Interviewer: The target is the putative L-lactate dehydrogenase operon regulatory protein from Acinetobacter.

Target sequence: MQEARTILEEGSAWYAAQRATKEDLALIRKYYDQISYFQSLGDDEQASLADAKFHLAIAEASHNLVLIQMMRGVFDLLQFNVLLGRRKVYSETHRFDQLHDQHFRVMDAIERHDPDAARDAVCGHIEFVVQQVRMIDEEEARRQRASRLNRI

Starting minibinder: SKEEAFEKFEEALKKLQKNYEQTVEIIESGENGDNTSETVKFFVKVSRLLFASLFESFEDSLNQ

In silico complex, binder last:
């Protein structure tokens, strides 16, 4: 999934930096602000949904019909919890601060109409997410092994 | 449960297949205005990754 996100979102951000209207930029910023709002309330589910809407708003701002449609497909998968099993990334405060800085850099590059910066910011963001998910999975695997040993 | 995992997988698969079909319609319509050959190459690459991700997620759910 993360490789598909990288390809789709890099292209989306690159086109969005060139094609976003004022209305598109306002919507991107709205969902950016909603991520931190719901995080401050401890509502990880709504923060995750706002994050998904942020990335979809960037795809909409690309005005590339193929990118928009394929990003909608990614969003649909998230709604079936196939992709949302990784919501634990948002529950840790220091990871959230890093993610939020990354979201700001993406949004800022789009607002500045800098396609290469927008693409690079998205790439770095997705790579960070992949690394964090891997670390969380390794931590859970270690905990599960320890739990089995304690039952004996 | 395994039954729950199969049901979730079947639902997700149907949605991804529908999205695939809708994307093909957009490409065939020419409405996007892009180079069709490059768009098809891009579409195939991303579609393979999306389907692979769905199958990987399903395998993970069966191992839990």
């Amino acid at each position: 999934m993360q490789e598909a996100r990288t390809i789709l979102e890099e292209g989306s951000a690159w086109y969005a930096a060139q094609r976003a209207t004022k209305e598109d930029l306002a919507l991107i910023r709205k969902y950016y602000d909603q991520i931190s709002y719901f995080q401050s309330l401890g509502d990880d589910e709504q923060a995750s949904l706002a994050d998904a809407k942020f990335h979809l708003a960037i795809a909409e701002a690309s005005h590339n019909l193929v990118l928009i449609q394929m990003m909608r497909g990614v969003f649909d998968l998230l709604q079936f919890n196939v992709l949302l099993g990784r919501r634990k990334v948002y529950s840790e405060t220091h990871r959230f601060d890093q993610l939020h800085d990354q979201h700001f850099r993406v949004m800022d590059a789009i607002e500045r109409h800098d396609p290469d910066a927008a693409r690079d910011a998205v790439c770095g963001h997705i790579e960070f997410v992949v690394q964090q998910v891997r670390m969380i999975d390794e931590e859970e695997a270690r905990r599960q092994r320890a739990s089995r040993l304690n039952r004996i | 449960s395994k039954e729950e995992a199969f049901e979730k997988f079947e639902e997700a698969l149907k949605k991804l297949q529908k999205n695939y079909e809708q994307t093909v319609e957009i490409i065939e319509s020419g409405e996007n205005g892009d180079n069709t050959s490059e768009t098809v190459k891009f579409f195939v690459k991303v579609s393979r990754l999306l389907f692979a991700s769905l199958f990987e997620s399903f395998e993970d759910s069966l191992n839990q």

Designer: All structures and binding effects here are computed predictions, so experiments might show something different.

Interviewer: What happens when the binder's Phe42 changes to Ile?

Designer: Predicted affinity rises, and this becomes the parent sequence. In helix 2, Phe42 lies against the target's Ile7, Leu8, Val66 and Leu67, whereas Ile keeps only Ile7 and Leu67. Binder Thr39 replaces Asp34 in hydrogen bonding to target Asn64, and binder Thr23 leaves target Met70. The smaller hydrophobic side chain may let the helix settle differently.

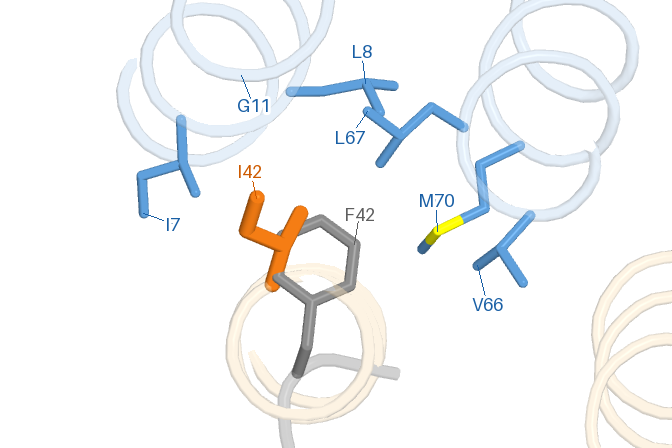
Binder Phe42 to Ile, with the old side chain gray, the new one orange, and target residues including Ile7, Leu8, Val66 and Leu67 blue. These views use one predicted model apiece and draw its polar contacts as dashes; the description keeps to bonds found in a majority of the models.

Interviewer: And Ile42 to Glu?

Designer: The modelled interaction gets weaker, so Ile stays. Glu only grazes target Ile7 and loses Leu67, and binder Thr39 gives up its hydrogen bond to target Asn64. A carboxylate probably sheds water here without finding a polar partner in return.

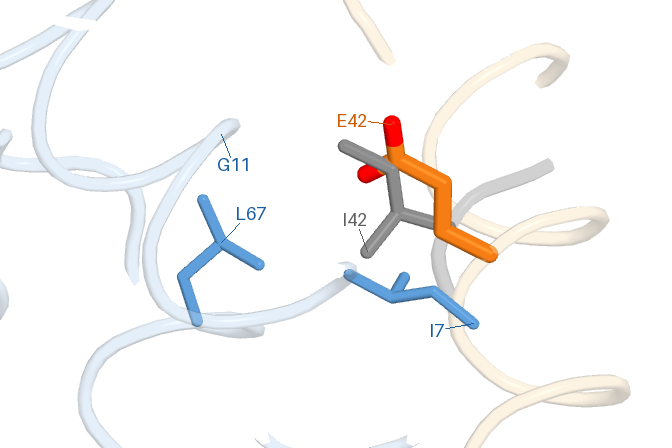
Binder Ile42 to Glu, beside target Ile7, Gly11 and Leu67.

Interviewer: What about Glu31 to Thr with Leu49 to Ile?

Designer: The design scores level with the parent sequence, and neither mutation is kept. In the binder's loop, Thr31 rests more fully on target Leu65 than Glu does, without evident benefit. In helix 2, Ile49 covers target Glu3 and Ala4 just as its isomer Leu does.

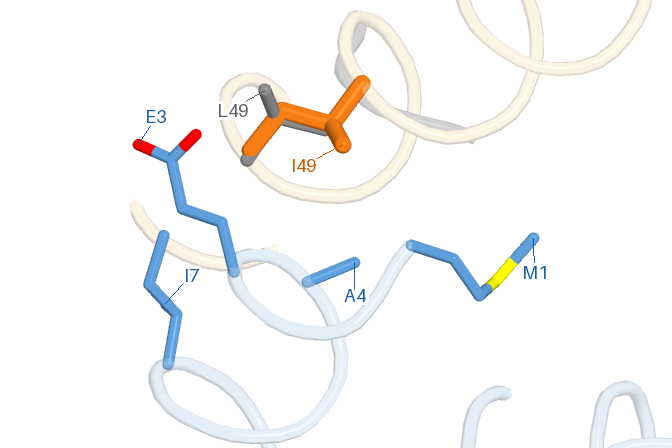
Binder Leu49 to Ile, with target Met1, Glu3, Ala4 and Ile7.

Interviewer: How do Asn32 to Leu and Leu49 to Pro fare together?

Designer: Predicted affinity falls sharply, and both are dropped. The binder's loop residue Asn32 hydrogen bonds to target Asn64 and the backbone of Leu65. A Leu side chain cannot, and simply leans on target Val66. Pro49 still meets target Glu3 and Ala4, but proline lacks the backbone NH a helix uses and may distort helix 2. Either mutation could be responsible.

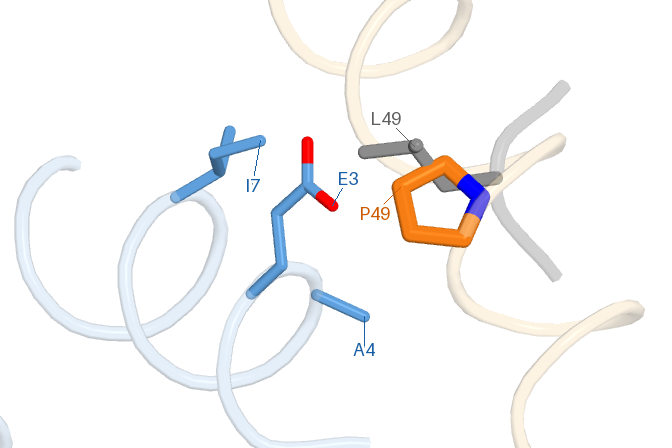
Binder Leu49 to Pro, near target Glu3, Ala4 and Ile7.

Interviewer: What follows from Thr39 to Ser, Lys45 to Arg and Asp60 to Glu?

Designer: Predicted affinity holds steady, so the parent sequence stands. All are conservative changes in helix 2. Ser39 retains the hydroxyl, the hydrogen bond to target Asn64 and the contact with Val66. Arg45 lies along target Ile7 as Lys does, and neither acid at binder position 60 has a lasting partner here.

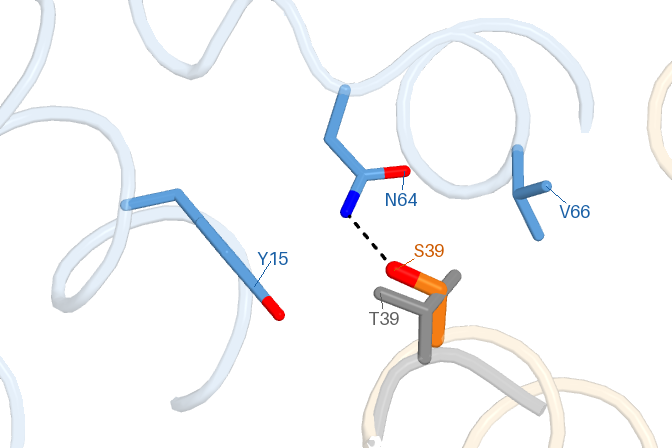
Binder Thr39 to Ser, with target Tyr15, Asn64 and Val66.

Interviewer: And Gln22 to Glu, in helix 1?

Designer: The modelled interaction is about as strong as before, and Gln stays. Both side chains hydrogen bond to target Gln69. They have similar reach and can both accept a bond from an amide, which may be why the added charge matters little.

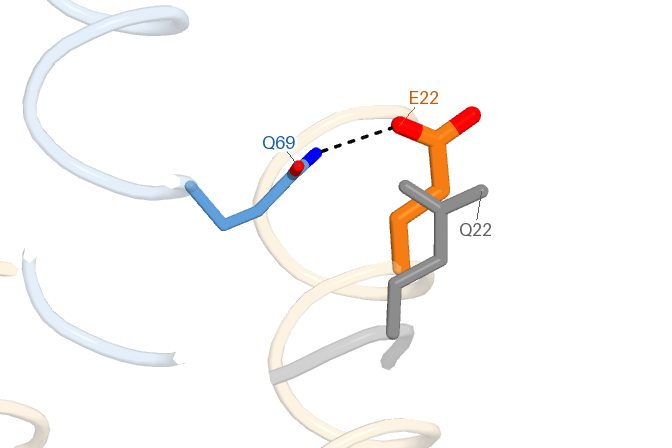
Binder Gln22 to Glu, opposite target Gln69.

Interviewer: What do Lys8 to Leu, Thr39 to Asp and Ser61 to Ala do?

Designer: They are expected to enhance affinity, and all enter the parent sequence. Neither Lys8 in helix 1 nor Ser61 in helix 2 engages the target consistently. Now binder Leu8 sits against target Phe80 and Leu83, and Ala61 against target Leu84. Binder Phe9 and Ala12 also reach Phe80, and Thr23 regains target Met70. Asp39 keeps target Val66 but loses the hydrogen bond to Asn64. Wider hydrophobic coverage plausibly explains the gain, though no single mutation can take the credit.

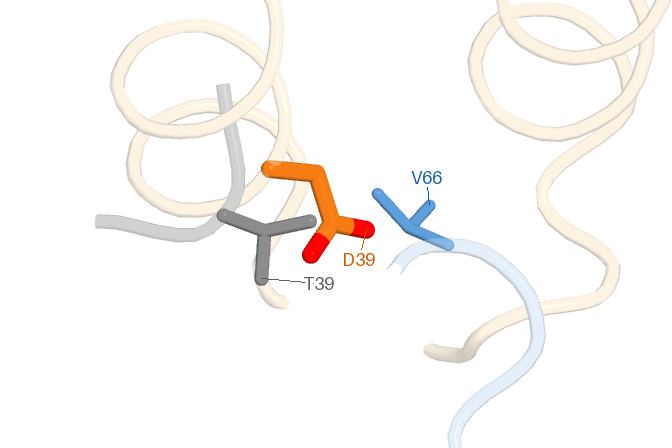
Binder Thr39 to Asp near target Val66, with the old binder laid onto the new pose.

Interviewer: How about the binder's Leu8 to Phe, Gln22 to Asn and Phe43 to Glu?

Designer: That design scores far below the parent sequence and is discarded. No reliable bound arrangement emerges, so only the old contacts are available: Leu8 with target Phe80 and Leu83, Gln22 with target Gln69, and Phe43 with target Met70. Replacing an aromatic ring with a charge beside methionine looks costly, but the bulkier Phe8 or shorter Asn22 could contribute.

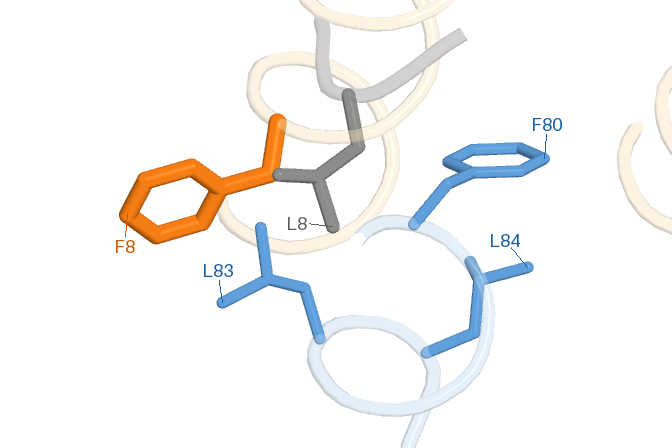
Binder Leu8 to Phe, laid onto the earlier design's pose, with target Phe80, Leu83 and Leu84.

Interviewer: What does Ser53 to Ala do?

Designer: It leaves predicted affinity essentially unchanged and is not adopted. Both small side chains touch target Met1 from helix 2, suggesting that the hydroxyl adds little.

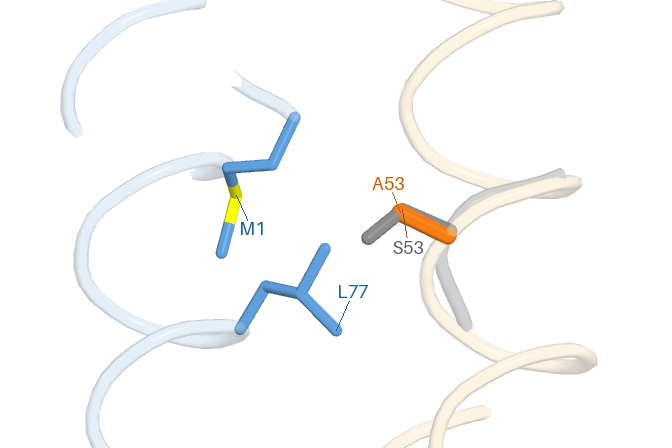
Binder Ser53 to Ala, beside target Met1 and Leu77.

Interviewer: And Ala5 to Ile together with Gln22 to Lys?

Designer: The modelled interaction gets stronger, and both helix 1 mutations carry forward. Ala5 hardly reaches target Leu84, while the larger Ile settles against it. Lys22 trades the hydrogen bond to target Gln69 for packing against the same residue. Better coverage of Leu84 is a reasonable explanation, but the two effects cannot be separated.

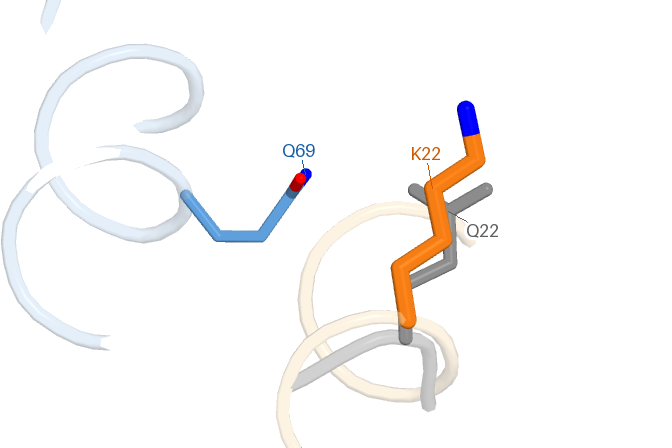
Binder Gln22 to Lys, next to target Gln69.

Interviewer: What about Phe55 to Tyr?

Designer: It ties with the parent sequence, more or less, so Phe remains. Neither ring at this helix 2 position holds a contact with the target. Binder Asn19 loses its packing against target Gly73, apparently at little cost.

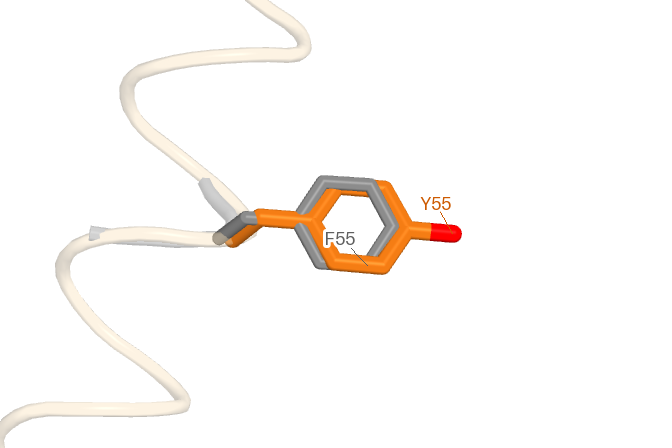
Binder Phe55 to Tyr, with no target residue close enough to be drawn.

Interviewer: What comes of Asn32 to Ser with Ser47 to Ala?

Designer: The pair is expected to reduce affinity and is left behind. Asn32 fits against target Asn64, Leu65 and Val66, hydrogen bonding to Asn64 and the Leu65 backbone, whereas Ser only brushes that stretch. Position 47 in helix 2 skims target Met70 either way. Binder Asp39 gains a hydrogen bond to target Asn64, while Ser53 loses target Met1. The likeliest cause is that Ser, although polar, is too short to reproduce Asn32's bonds.

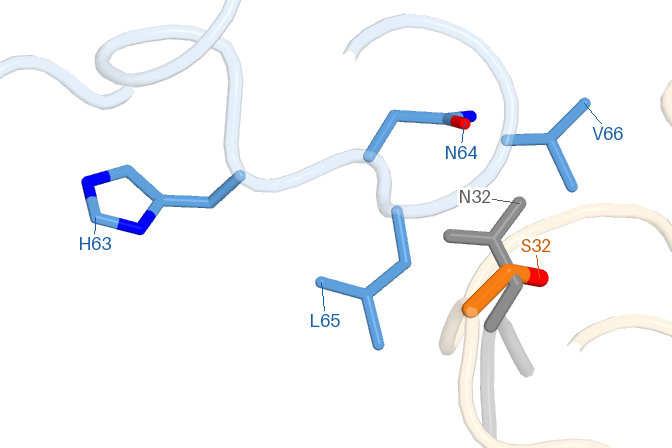
Binder Asn32 to Ser, with target His63, Asn64, Leu65 and Val66.

Interviewer: How does Ser53 to Ala behave in the current parent sequence?

Designer: Again predicted affinity hardly moves, and Ser is retained. Ala preserves the contact with target Met1, so the hydroxyl seems dispensable in this background too.

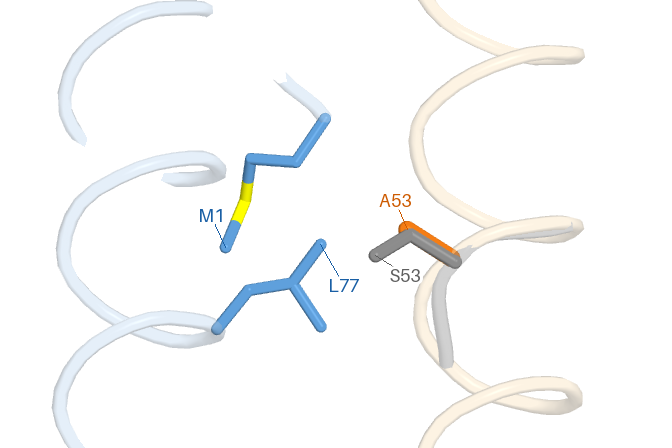
Binder Ser53 to Ala, with target Met1 and Leu77.

Interviewer: And Ile5 to Phe, Ile26 to Leu and Phe43 to Tyr?

Designer: The design is far inferior by the score, and none is kept. In the parent sequence, Ile5 meets target Leu84, Ile26 in helix 1 meets target Leu65 and Gln69, and Phe43 in helix 2 meets target Met70. The variant's placement is too uncertain to assign new contacts. Extra bulk, altered branching or a buried hydroxyl might each spoil a close fit.

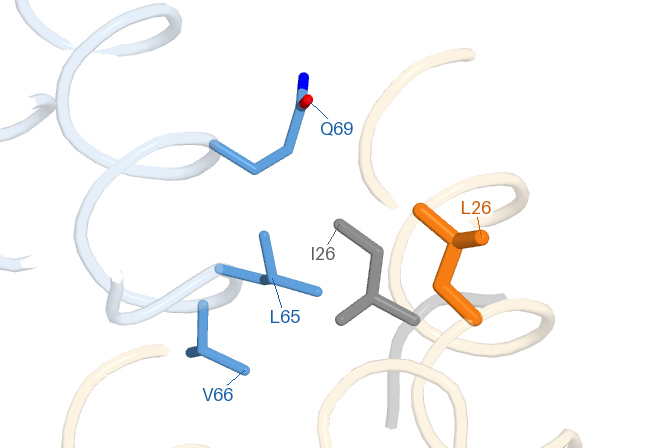
Binder Ile26 to Leu, laid onto the earlier design's pose, with target Leu65, Val66 and Gln69.

Interviewer: What happens with Thr23 to Phe, Ser53 to Trp and Asp60 to Trp?

Designer: The modelled interaction gets much weaker, so the parent sequence stays. Binder position 23, in helix 1, shifts from target Met70 to Val66. Trp53 keeps target Met1 and adds Leu77, Leu78 and Asn81. Trp60 lies on target Leu84 and Arg86 but forfeits the salt bridge that Asp60 now makes with Arg86. Binder Asn19 also switches from the backbone of target Gln69 to its side chain. Despite the added contacts, the large rings may push the helices out of their preferred fit.

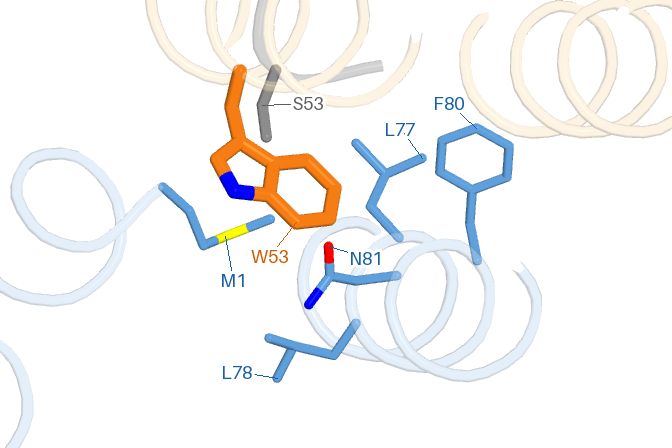
Binder Ser53 to Trp, among target Met1, Leu77, Leu78, Phe80 and Asn81.

Interviewer: What about Ile27 to Glu with Val46 to Leu?

Designer: Predicted affinity falls steeply, and both are rejected. Val46 in helix 2 nestles among the target's Ile7, Leu8 and Met70, while Ile27 in helix 1 only just reaches target Val66. The variant has no dependable docking position, so contacts cannot settle the cause. Leu may overfill that hydrophobic site, or Glu may disturb the binder's own packing.

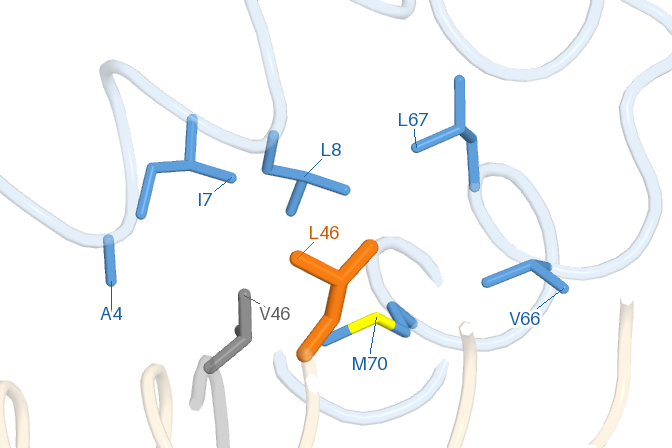
Binder Val46 to Leu, with target residues including Ile7, Leu8 and Met70.

Interviewer: How do Glu28 to Leu, Glu31 to Lys and Ser53 to Ala fare?

Designer: They score about the same as the parent sequence and are not carried forward. Position 28 in helix 1 has no persistent target contact with either side chain. Position 31 stays at the fringe of target Leu65, and Ala53 again touches target Met1 as Ser does.

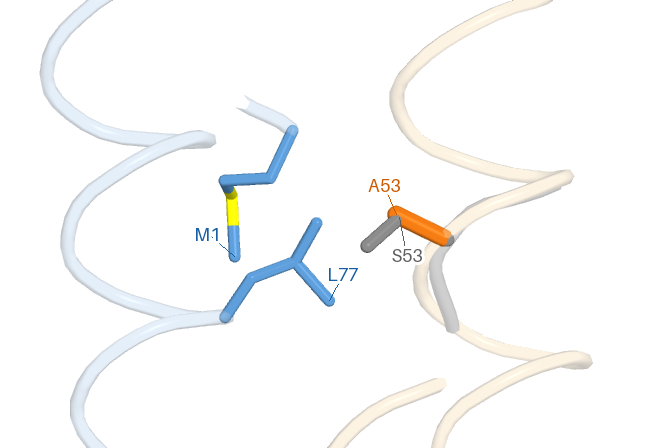
Binder Ser53 to Ala, near target Met1 and Leu77.

Interviewer: And Glu31 to Lys alone?

Designer: No real change in affinity is predicted, so Glu stays. Either side chain makes only glancing contact with target Leu65, which suggests that the target is largely indifferent to charge at this loop position.

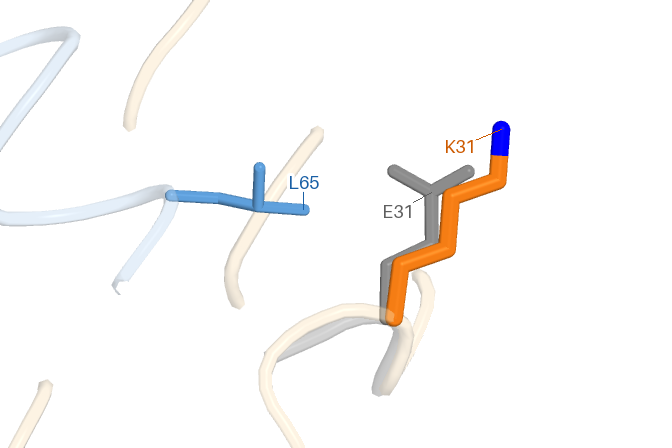
Binder Glu31 to Lys, beside target Leu65.

Interviewer: Which design comes out best overall?

Designer: The one combining Ala5 to Ile, Lys8 to Leu, Gln22 to Lys, Thr39 to Asp, Phe42 to Ile and Ser61 to Ala. It scores far above the start, and its interface is predicted with confidence.

Its sequence: SKEEIFELFEEALKKLQKNYEKTVEIIESGENGDNTSEDVKIFVKVSRLLFASLFESFEDALNQ

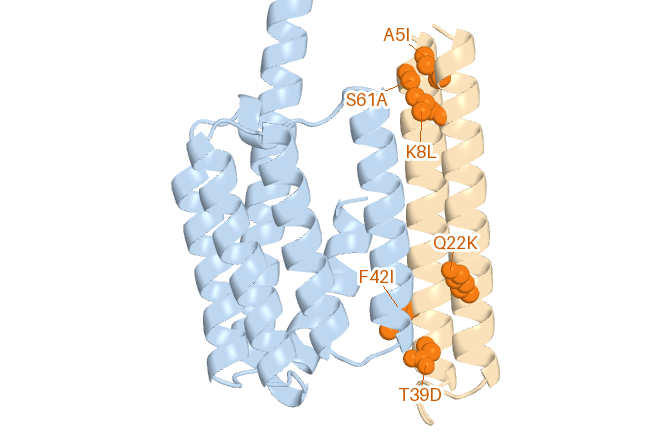
The whole final complex, with the target pale blue, the binder pale orange and side chains that differ from the start as orange spheres.

Interviewer: So what does this target want from a binder?

Designer: The predictions favor hydrophobic coverage of two patches. Binder Ile5, Leu8, Phe9, Ala12, Leu54 and Ala61 cover the one formed by target Phe80, Leu83 and Leu84. Binder Thr23, Phe43 and Val46 meet the other at target Met70, with Val46 also reaching the target's Ile7 and Leu8. Nearby, binder position 42 does better with Ile than Phe or Glu, although it is not a steady contact in the final complex.

They also favor keeping the polar anchors: Asn32 for target Asn64 and the Leu65 backbone, and probably Asp60 for target Arg86. Binder Asn19 and Ser57 hydrogen bond to the target's Gln69 backbone and Asn81, respectively, though neither is tested by mutation. Binder position 31 tolerates either charge, 53 takes Ser or Ala, and 55 takes Phe or Tyr.

The clearest thing to avoid is a negative charge at binder position 42. With less certainty, because these mutations come in combinations, the predictions also disfavor replacing Asn32 or Phe43, enlarging Val46, putting proline in helix 2, and crowding positions 23, 53 and 60 with large aromatic rings.